Client: The target is glutaredoxin-1, with this sequence: MAQEFVNCKIQPGKVVVFIKPTCPYCQRTQEILRQLPFKPGLLEFVDITATNNTNEIQDYLQQLTGARTVPRVFIGKDCIGGCNDLITMQQNGKLMTRLKQIGALQ

The starting binder is this nanobody: QGQLVESGGGLVQPGGSLRLSCADAGSTGGIGIMAWYRQAPGKERELVARITGGGTAEYADFVKGRFTISRDNAKSTLYLQMNSLKPEDTAMYYCARQEFSGGGPGYYWGQGTRVTVSA

Folding the sequences together gives this model.
Amino acid sequence: MAQEFVNCKIQPGKVVVFIKPTCPYCQRTQEILRQLPFKPGLLEFVDITATNNTNEIQDYLQQLTGARTVPRVFIGKDCIGGCNDLITMQQNGKLMTRLKQIGALQ
Amino acid sequence: QGQLVESGGGLVQPGGSLRLSCADAGSTGGIGIMAWYRQAPGKERELVARITGGGTAEYADFVKGRFTISRDNAKSTLYLQMNSLKPEDTAMYYCARQEFSGGGPGYYWGQGTRVTVSA
């Protein structure tokens, strides 16, 4: 259930971020990404607290990516990490480069 | 099709150091999780370390501060600095790139580089 919940969200060409709405790092991640001109449907924030299996989802994210913390950021088929990893990619220009490469931006 | 090519393995005395390198010749941007795994004779392949594109690292418990994973995303190269090597570190070391899909995680593996630690 947790595996399918996570796996089915991840798609080529799409940015998916697993979040908790009250998490400040998640809010900052949303702020960064929502300012970018994503094509409709190619940016999704997934609230892992919307079901009763949040801990199981975080355990799977730990197994899958090495960390159970949110935000957990996927760009297409790649996990890039959390908020600090996203900020690093933004600062070094690799975020925009990769988003253009996968065709996610208008 | 991304190809991963490891190098830097060899024969070293206990307490010695080696630096493994992994070149991603097929470069798909170098932003995803990359890892080092190892396989000793007669044992299953095991995670040594993994690192995000932004530099956040996770280590297996047996590493105990002796190894450092790093990456140079501009050169599409993954590194493993191995210090204080022990005979039990003798193994084939593999570079891996993790990819994710609706079917779960997938791995691209390199061919491996051999590390032998002996007196």

Consultant: Nothing here is measured: the structures and all effects on binding are computed predictions.

Client: The first mutant of the binder is E58→K + E99→D. What happens?

Consultant: E58, in CDR2, rests against target G66, and E99, in CDR3, forms a salt bridge with target K77. The modelled interface deteriorates sharply, leaving no reliable placement for the binder. The charge reversal or aspartate's shorter reach could be responsible. The starting design stays the running best.

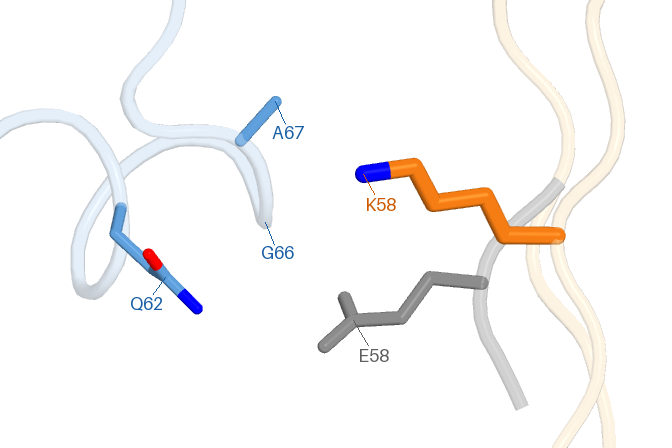
Binder E58→K beside target Q62, G66 and A67, with the old side chain gray, the new one orange and target residues blue. In every panel, a dashed line is a polar contact in that particular model; some don't hold up in repeat predictions, and the text doesn't count them.

Client: What about G29→E + T52→S?

Consultant: G29, in CDR1, has no steady contact, while T52, in CDR2, hydrogen-bonds to target D85. Here the modelled interface deteriorates, so neither mutation is kept. E29 gains a salt bridge with target K94 and S52 retains the D85 bond, so the contacts don't explain the decline.

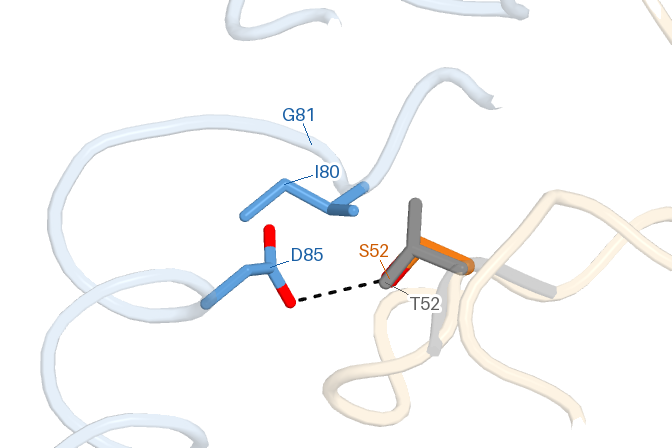
Binder T52→S with target I80, G81 and D85.

Client: And G32→L + R50→M?

Consultant: G32, in CDR1, grazes target D78 and C79. R50, in CDR2, lies against target T65 and hydrogen-bonds to the backbone of Q63 and L64. The modelled interface deteriorates badly, with no dependable pose. Leucine may not fit where glycine does, and methionine cannot make arginine's bonds, but the effects can't be separated.

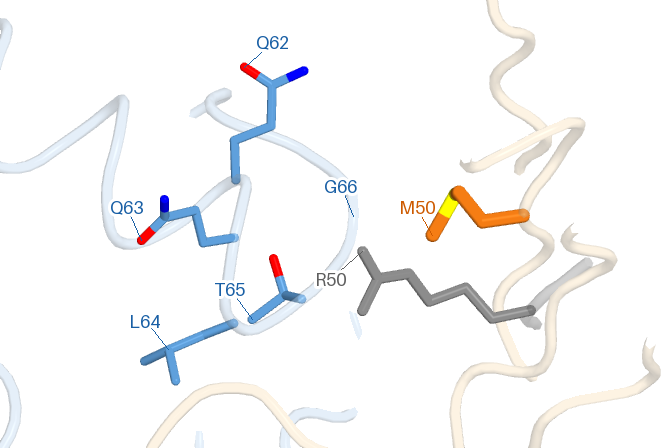
Binder R50→M with target residues Q62 through G66.

Client: How does E58→Y + Q98→Y fare?

Consultant: E58 contacts target G66, and Q98, in CDR3, hydrogen-bonds to the backbone of target L64. With two tyrosines, the modelled interface deteriorates. Y58 only brushes G66, Y98 skims target L64 and D78, and binder R50 also loses its bond to L64. The rings seem to cost hydrogen bonds without adding close packing.

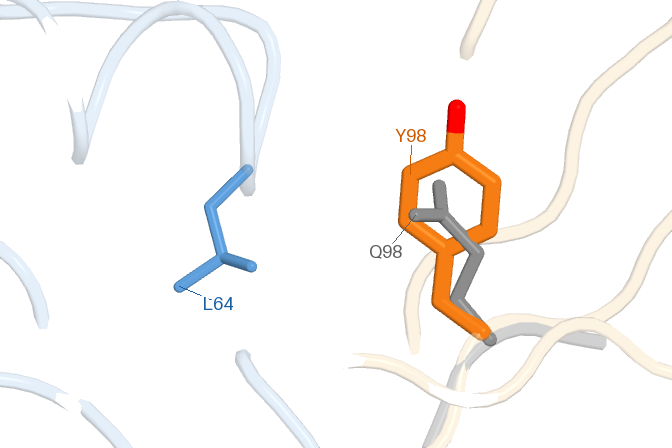
Binder Q98→Y next to target L64.

Client: What does E58→Y + E99→Q do?

Consultant: E58 sits against target G66, and E99 pairs with target K77. The modelled interface deteriorates. Y58 reaches target G66 and A67, but Q99 hardly meets K77 or D78. Binder R50 loses its L64 bond, and binder F100 its packing against target D78 and C79. Removing the salt bridge may loosen CDR3, though the tyrosine could contribute.

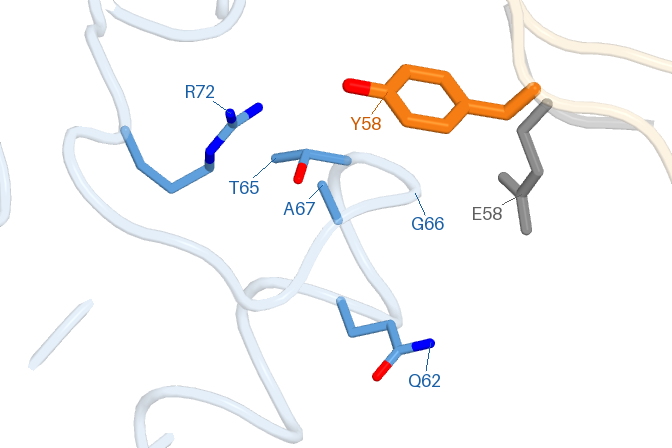
Binder E58→Y among target Q62, T65, G66, A67 and R72.

Client: And E58→K + P105→L?

Consultant: E58 touches target G66, and P105, in CDR3, leans on target L64. The result is a large deterioration of the modelled interface, with no trustworthy pose. Both mutants carrying K58 behave this way, which casts suspicion on lysine, but neither tests it alone. The start is still the running best.

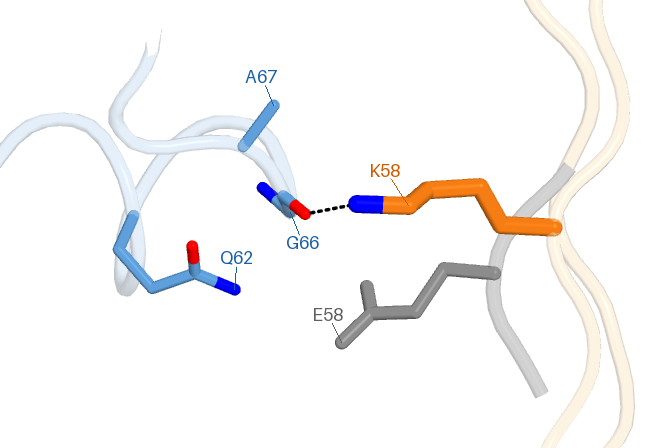
Binder E58→K near target Q62, G66 and A67.

Client: What about T52→A + F100→I?

Consultant: T52 hydrogen-bonds to target D85. F100, in CDR3, contacts target I10, L64, F74, K77, D78 and C79, and its backbone bonds to that of K77. The modelled interface improves, making this the running best.

I100 keeps the backbone bond and the hydrophobic patch of I10, L64 and F74, while A52 only skims target I80, G81 and D85. Nearby, binder G54 gains a backbone bond with I80, and the backbones of binder G55 and T56 bond to D85. The R50 bond to L64 and the E99 salt bridge are lost. Alanine may let CDR2 settle closer, or isoleucine may suit the patch better; neither earns sole credit.

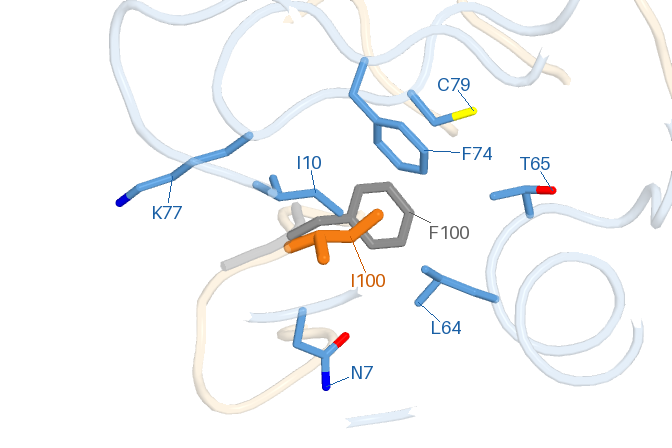
Binder F100→I with target residues including I10, L64, F74 and K77.

Client: From there, what does G54→P + I100→R do?

Consultant: G54 bonds to the backbone of target I80, and I100 covers target I10, L64 and F74. The modelled interface deteriorates severely, and the binder has no convincing position. Proline restricts the backbone and lacks an amide hydrogen, while arginine brings charge to a hydrophobic patch. Either could be enough.

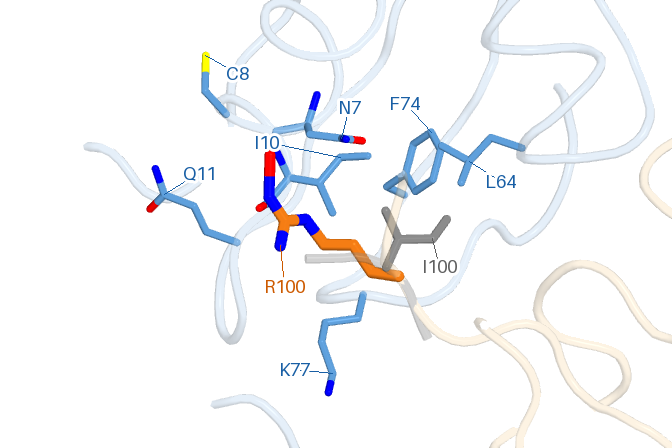
Binder I100→R with target residues including N7, I10, L64 and F74.

Client: How about G29→S + R50→K?

Consultant: G29 now grazes target R98. R50 bonds to the backbone of target Q62 and Q63 and lies along T65 and G66. The modelled interface deteriorates steeply, leaving no pose to interpret. Lysine may fail to reproduce arginine's hydrogen bonds, or CDR1 may need glycine's flexibility at 29.

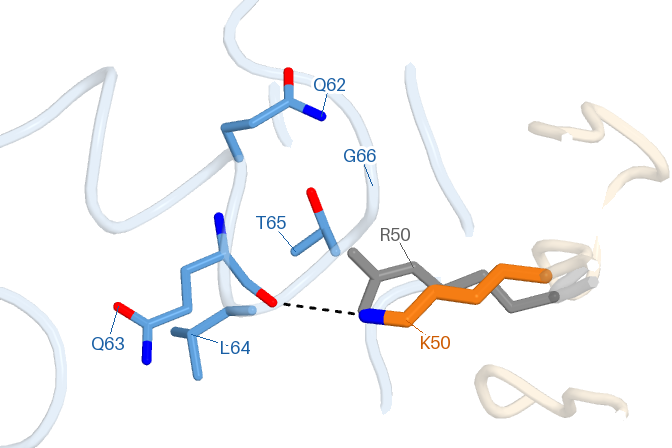
Binder R50→K alongside target Q62 through G66.

Client: And R50→L + A52→V?

Consultant: R50 has those same contacts, from target Q62 to G66, and A52 lightly meets target I80, G81 and D85. With this pair the modelled interface improves, and both mutations join I100 in the running best.

L50 gives up the hydrogen bonds but stays against T65, and V52 fits against I80 and G81. Binder G53 gains a backbone bond with target C79, and the E99 salt bridge to target K77 returns. Moderately sized nonpolar side chains probably help seat CDR2 along the target's strand, making arginine's bonds dispensable in this combination.

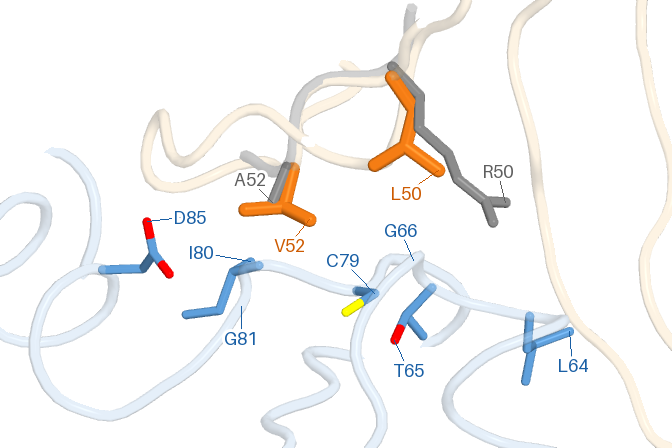
Binder R50→L + A52→V with target residues including T65, C79, I80 and G81.

Client: What happens with G30→R + V52→R?

Consultant: G30, in CDR1, brushes target D78, and V52 rests on target I80 and G81. The modelled interface deteriorates greatly. R30 forms a salt bridge with D78 but sits near target R98. R52 touches G81 and bonds to the backbone of target T65 and G66, but approaches target R72. Binder I31 gains contact with target M89, while L50 leaves T65 and the E99 salt bridge breaks. Repulsion between positive charges plausibly outweighs the new bonds.

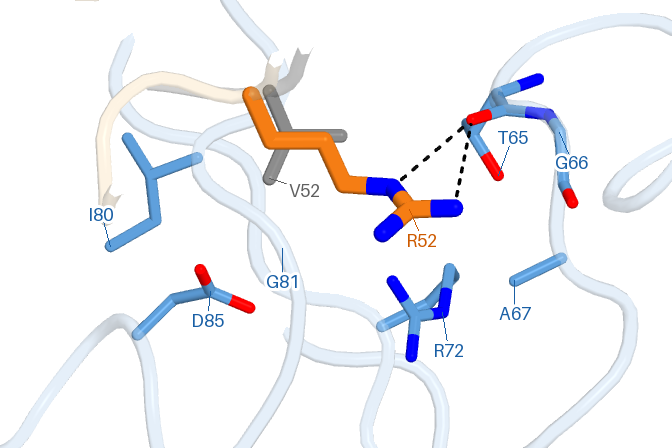
Binder V52→R with target residues including T65, G66, R72 and G81.

Client: And I100→G + G104→Q?

Consultant: I100 sits on target I10, L64 and F74, while G104, also in CDR3, just reaches target N7 and Y60. A large deterioration of the modelled interface follows, with no credible placement. Glycine probably leaves the hydrophobic patch uncovered, and glutamine may also disturb the loop.

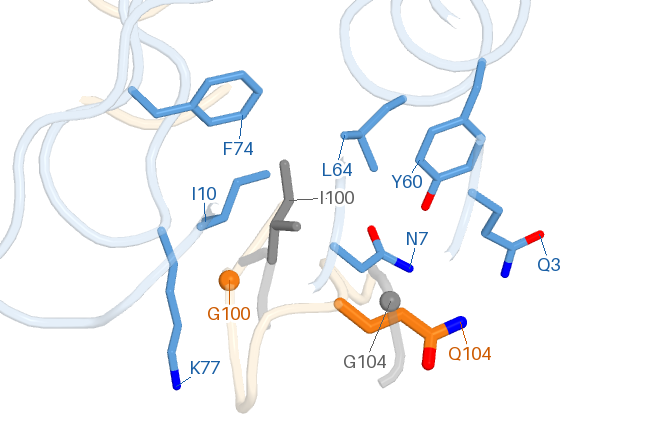
Binder I100→G + G104→Q with target residues including N7, I10, Y60, L64 and F74.

Client: How does G54→Y + I100→W turn out?

Consultant: G54 makes its backbone bond with target I80, and I100 occupies the hydrophobic patch. The modelled interface deteriorates markedly. Y54 trades that bond for contact with target M89 and K94. W100 touches target N7, I10, L64 and K77 and bonds to K77's backbone, but misses F74. Binder I31 loses a backbone bond to target D78, and binder I33 and V52 come away from C79 and G81, respectively. The bulky rings appear to pry the binder off the strand.

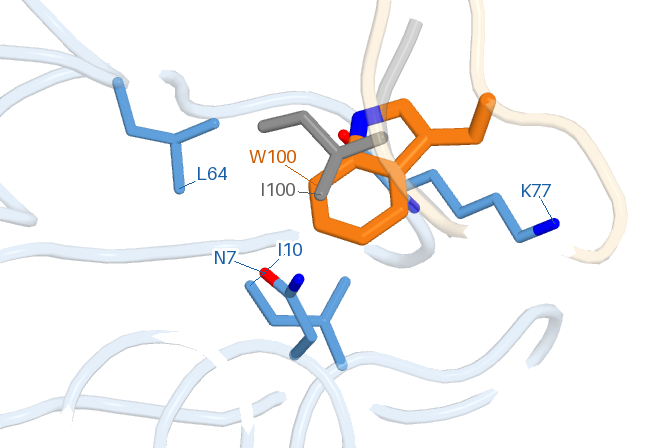
Binder I100→W with target N7, I10, L64 and K77, the old binder superimposed on the new pose.

Client: What about I31→L + T56→P?

Consultant: I31, in CDR1, nestles against target D78, I80 and R98, with a backbone bond to D78. T56 bonds to target D85 through both backbone and side chain. The modelled interface deteriorates sharply, and no reliable pose emerges. Proline has neither threonine's hydroxyl nor its amide hydrogen, a likely cause, though leucine's different branching may matter too.

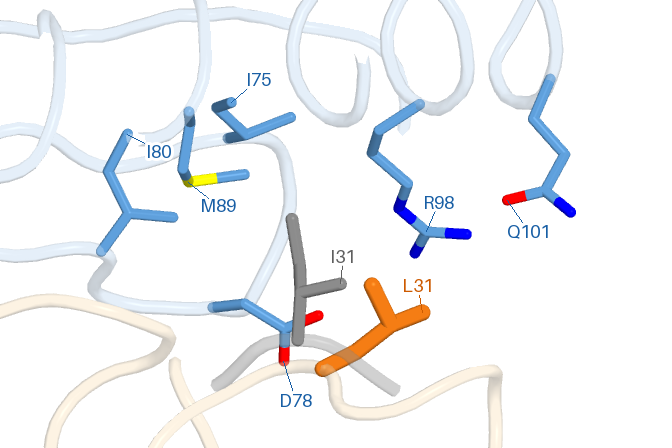
Binder I31→L, superimposed on the earlier design's pose, with target residues including D78, I80 and R98.

Client: And V52→T + S101→L?

Consultant: V52 contacts target I80 and G81, and S101, in CDR3, grazes target N7. The modelled interface deteriorates so far that the binder's position is uncertain. Threonine resembles valine in shape but puts a hydroxyl into a largely nonpolar contact. Since the starting design accommodates T52, leucine's bulk at 101 may share the blame.

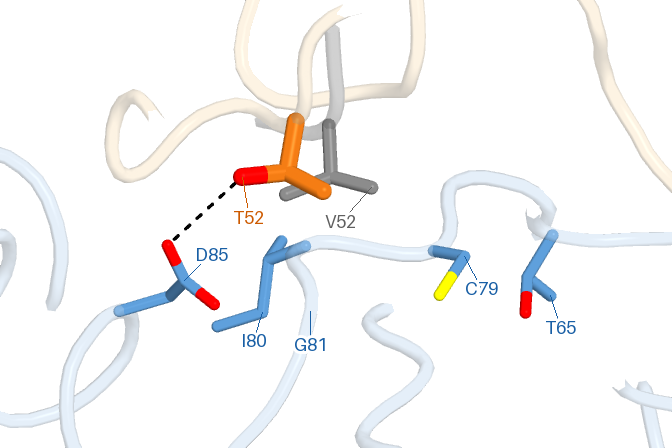
Binder V52→T with target T65, C79, I80, G81 and D85.

Client: What does V52→F + G54→I give?

Consultant: Both old residues engage target I80, V52 by packing and G54 through its backbone. The modelled interface deteriorates heavily, without a dependable pose. Two larger side chains probably crowd a loop that lies close to the target.

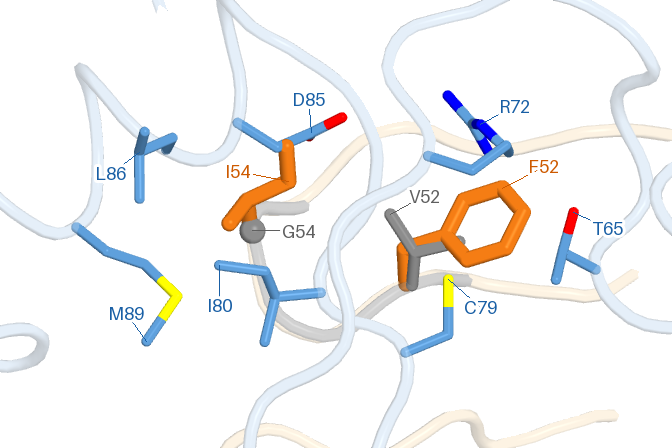
Binder V52→F + G54→I, superimposed on the earlier design's pose, with target residues including C79, I80, D85 and M89.

Client: How about L50→A + G54→H?

Consultant: L50 leans on target T65, and G54 bonds to target I80. Again the modelled interface deteriorates severely, and the binder cannot be placed with confidence. Alanine may be too short to reach T65. Every mutant replacing G54 fares badly, suggesting a need for glycine, although each carries another mutation.

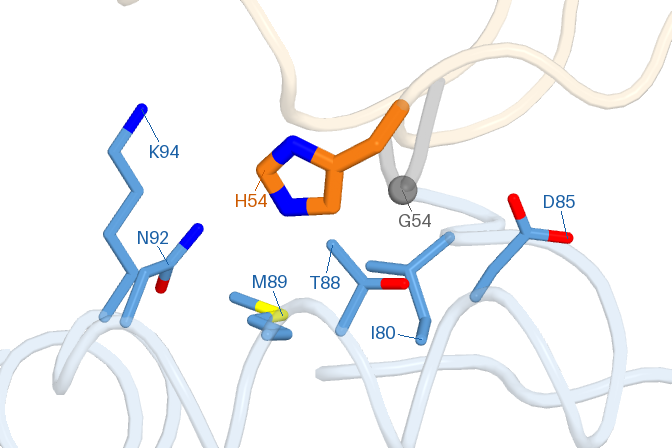
Binder G54→H with target residues including I80, D85, M89 and K94.

Client: Which design is best overall?

Consultant: The one carrying R50→L + T52→V + F100→I relative to the start. Its modelled interface improves greatly on the original, and is predicted with moderate confidence. Its sequence is: QGQLVESGGGLVQPGGSLRLSCADAGSTGGIGIMAWYRQAPGKERELVALIVGGGTAEYADFVKGRFTISRDNAKSTLYLQMNSLKPEDTAMYYCARQEISGGGPGYYWGQGTRVTVSA

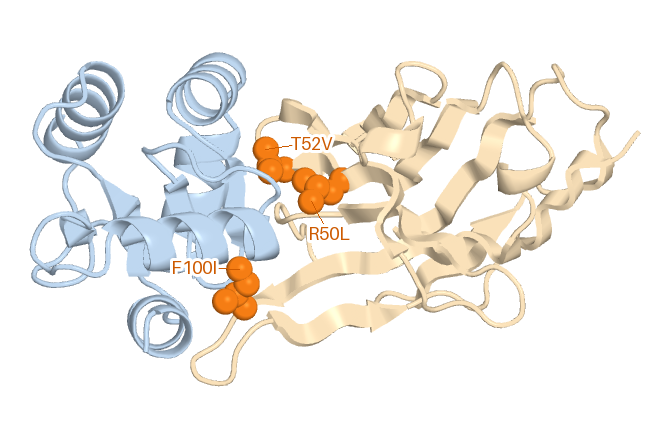
The whole final complex, with the target pale blue, the binder pale orange and side chains that differ from the start as orange spheres.

Client: So what does this target want from a binder?

Consultant: The predictions favor a close backbone fit along target K77 to G81, with binder I100, I31, G53 and G54 hydrogen-bonding to K77, D78, C79 and I80, respectively. Around that, they favor medium-sized aliphatic side chains: I100 on target I10, L64 and F74, V52 on I80 and G81, L50 and I33 on T65, and I31 on I80. Polar support comes from binder G55 and T56 bonding to target D85, Q98 to the L64 backbone, and E99 pairing with K77.

They disfavor replacing G54, large residues at 52, proline at 56, and glycine, arginine or tryptophan at 100. Added positive charge at 30, 52 or 58 also fares poorly. Because the mutations come in pairs, these preferences are inferences, but new side-chain contacts do not appear to compensate for disturbing the fit along the strand.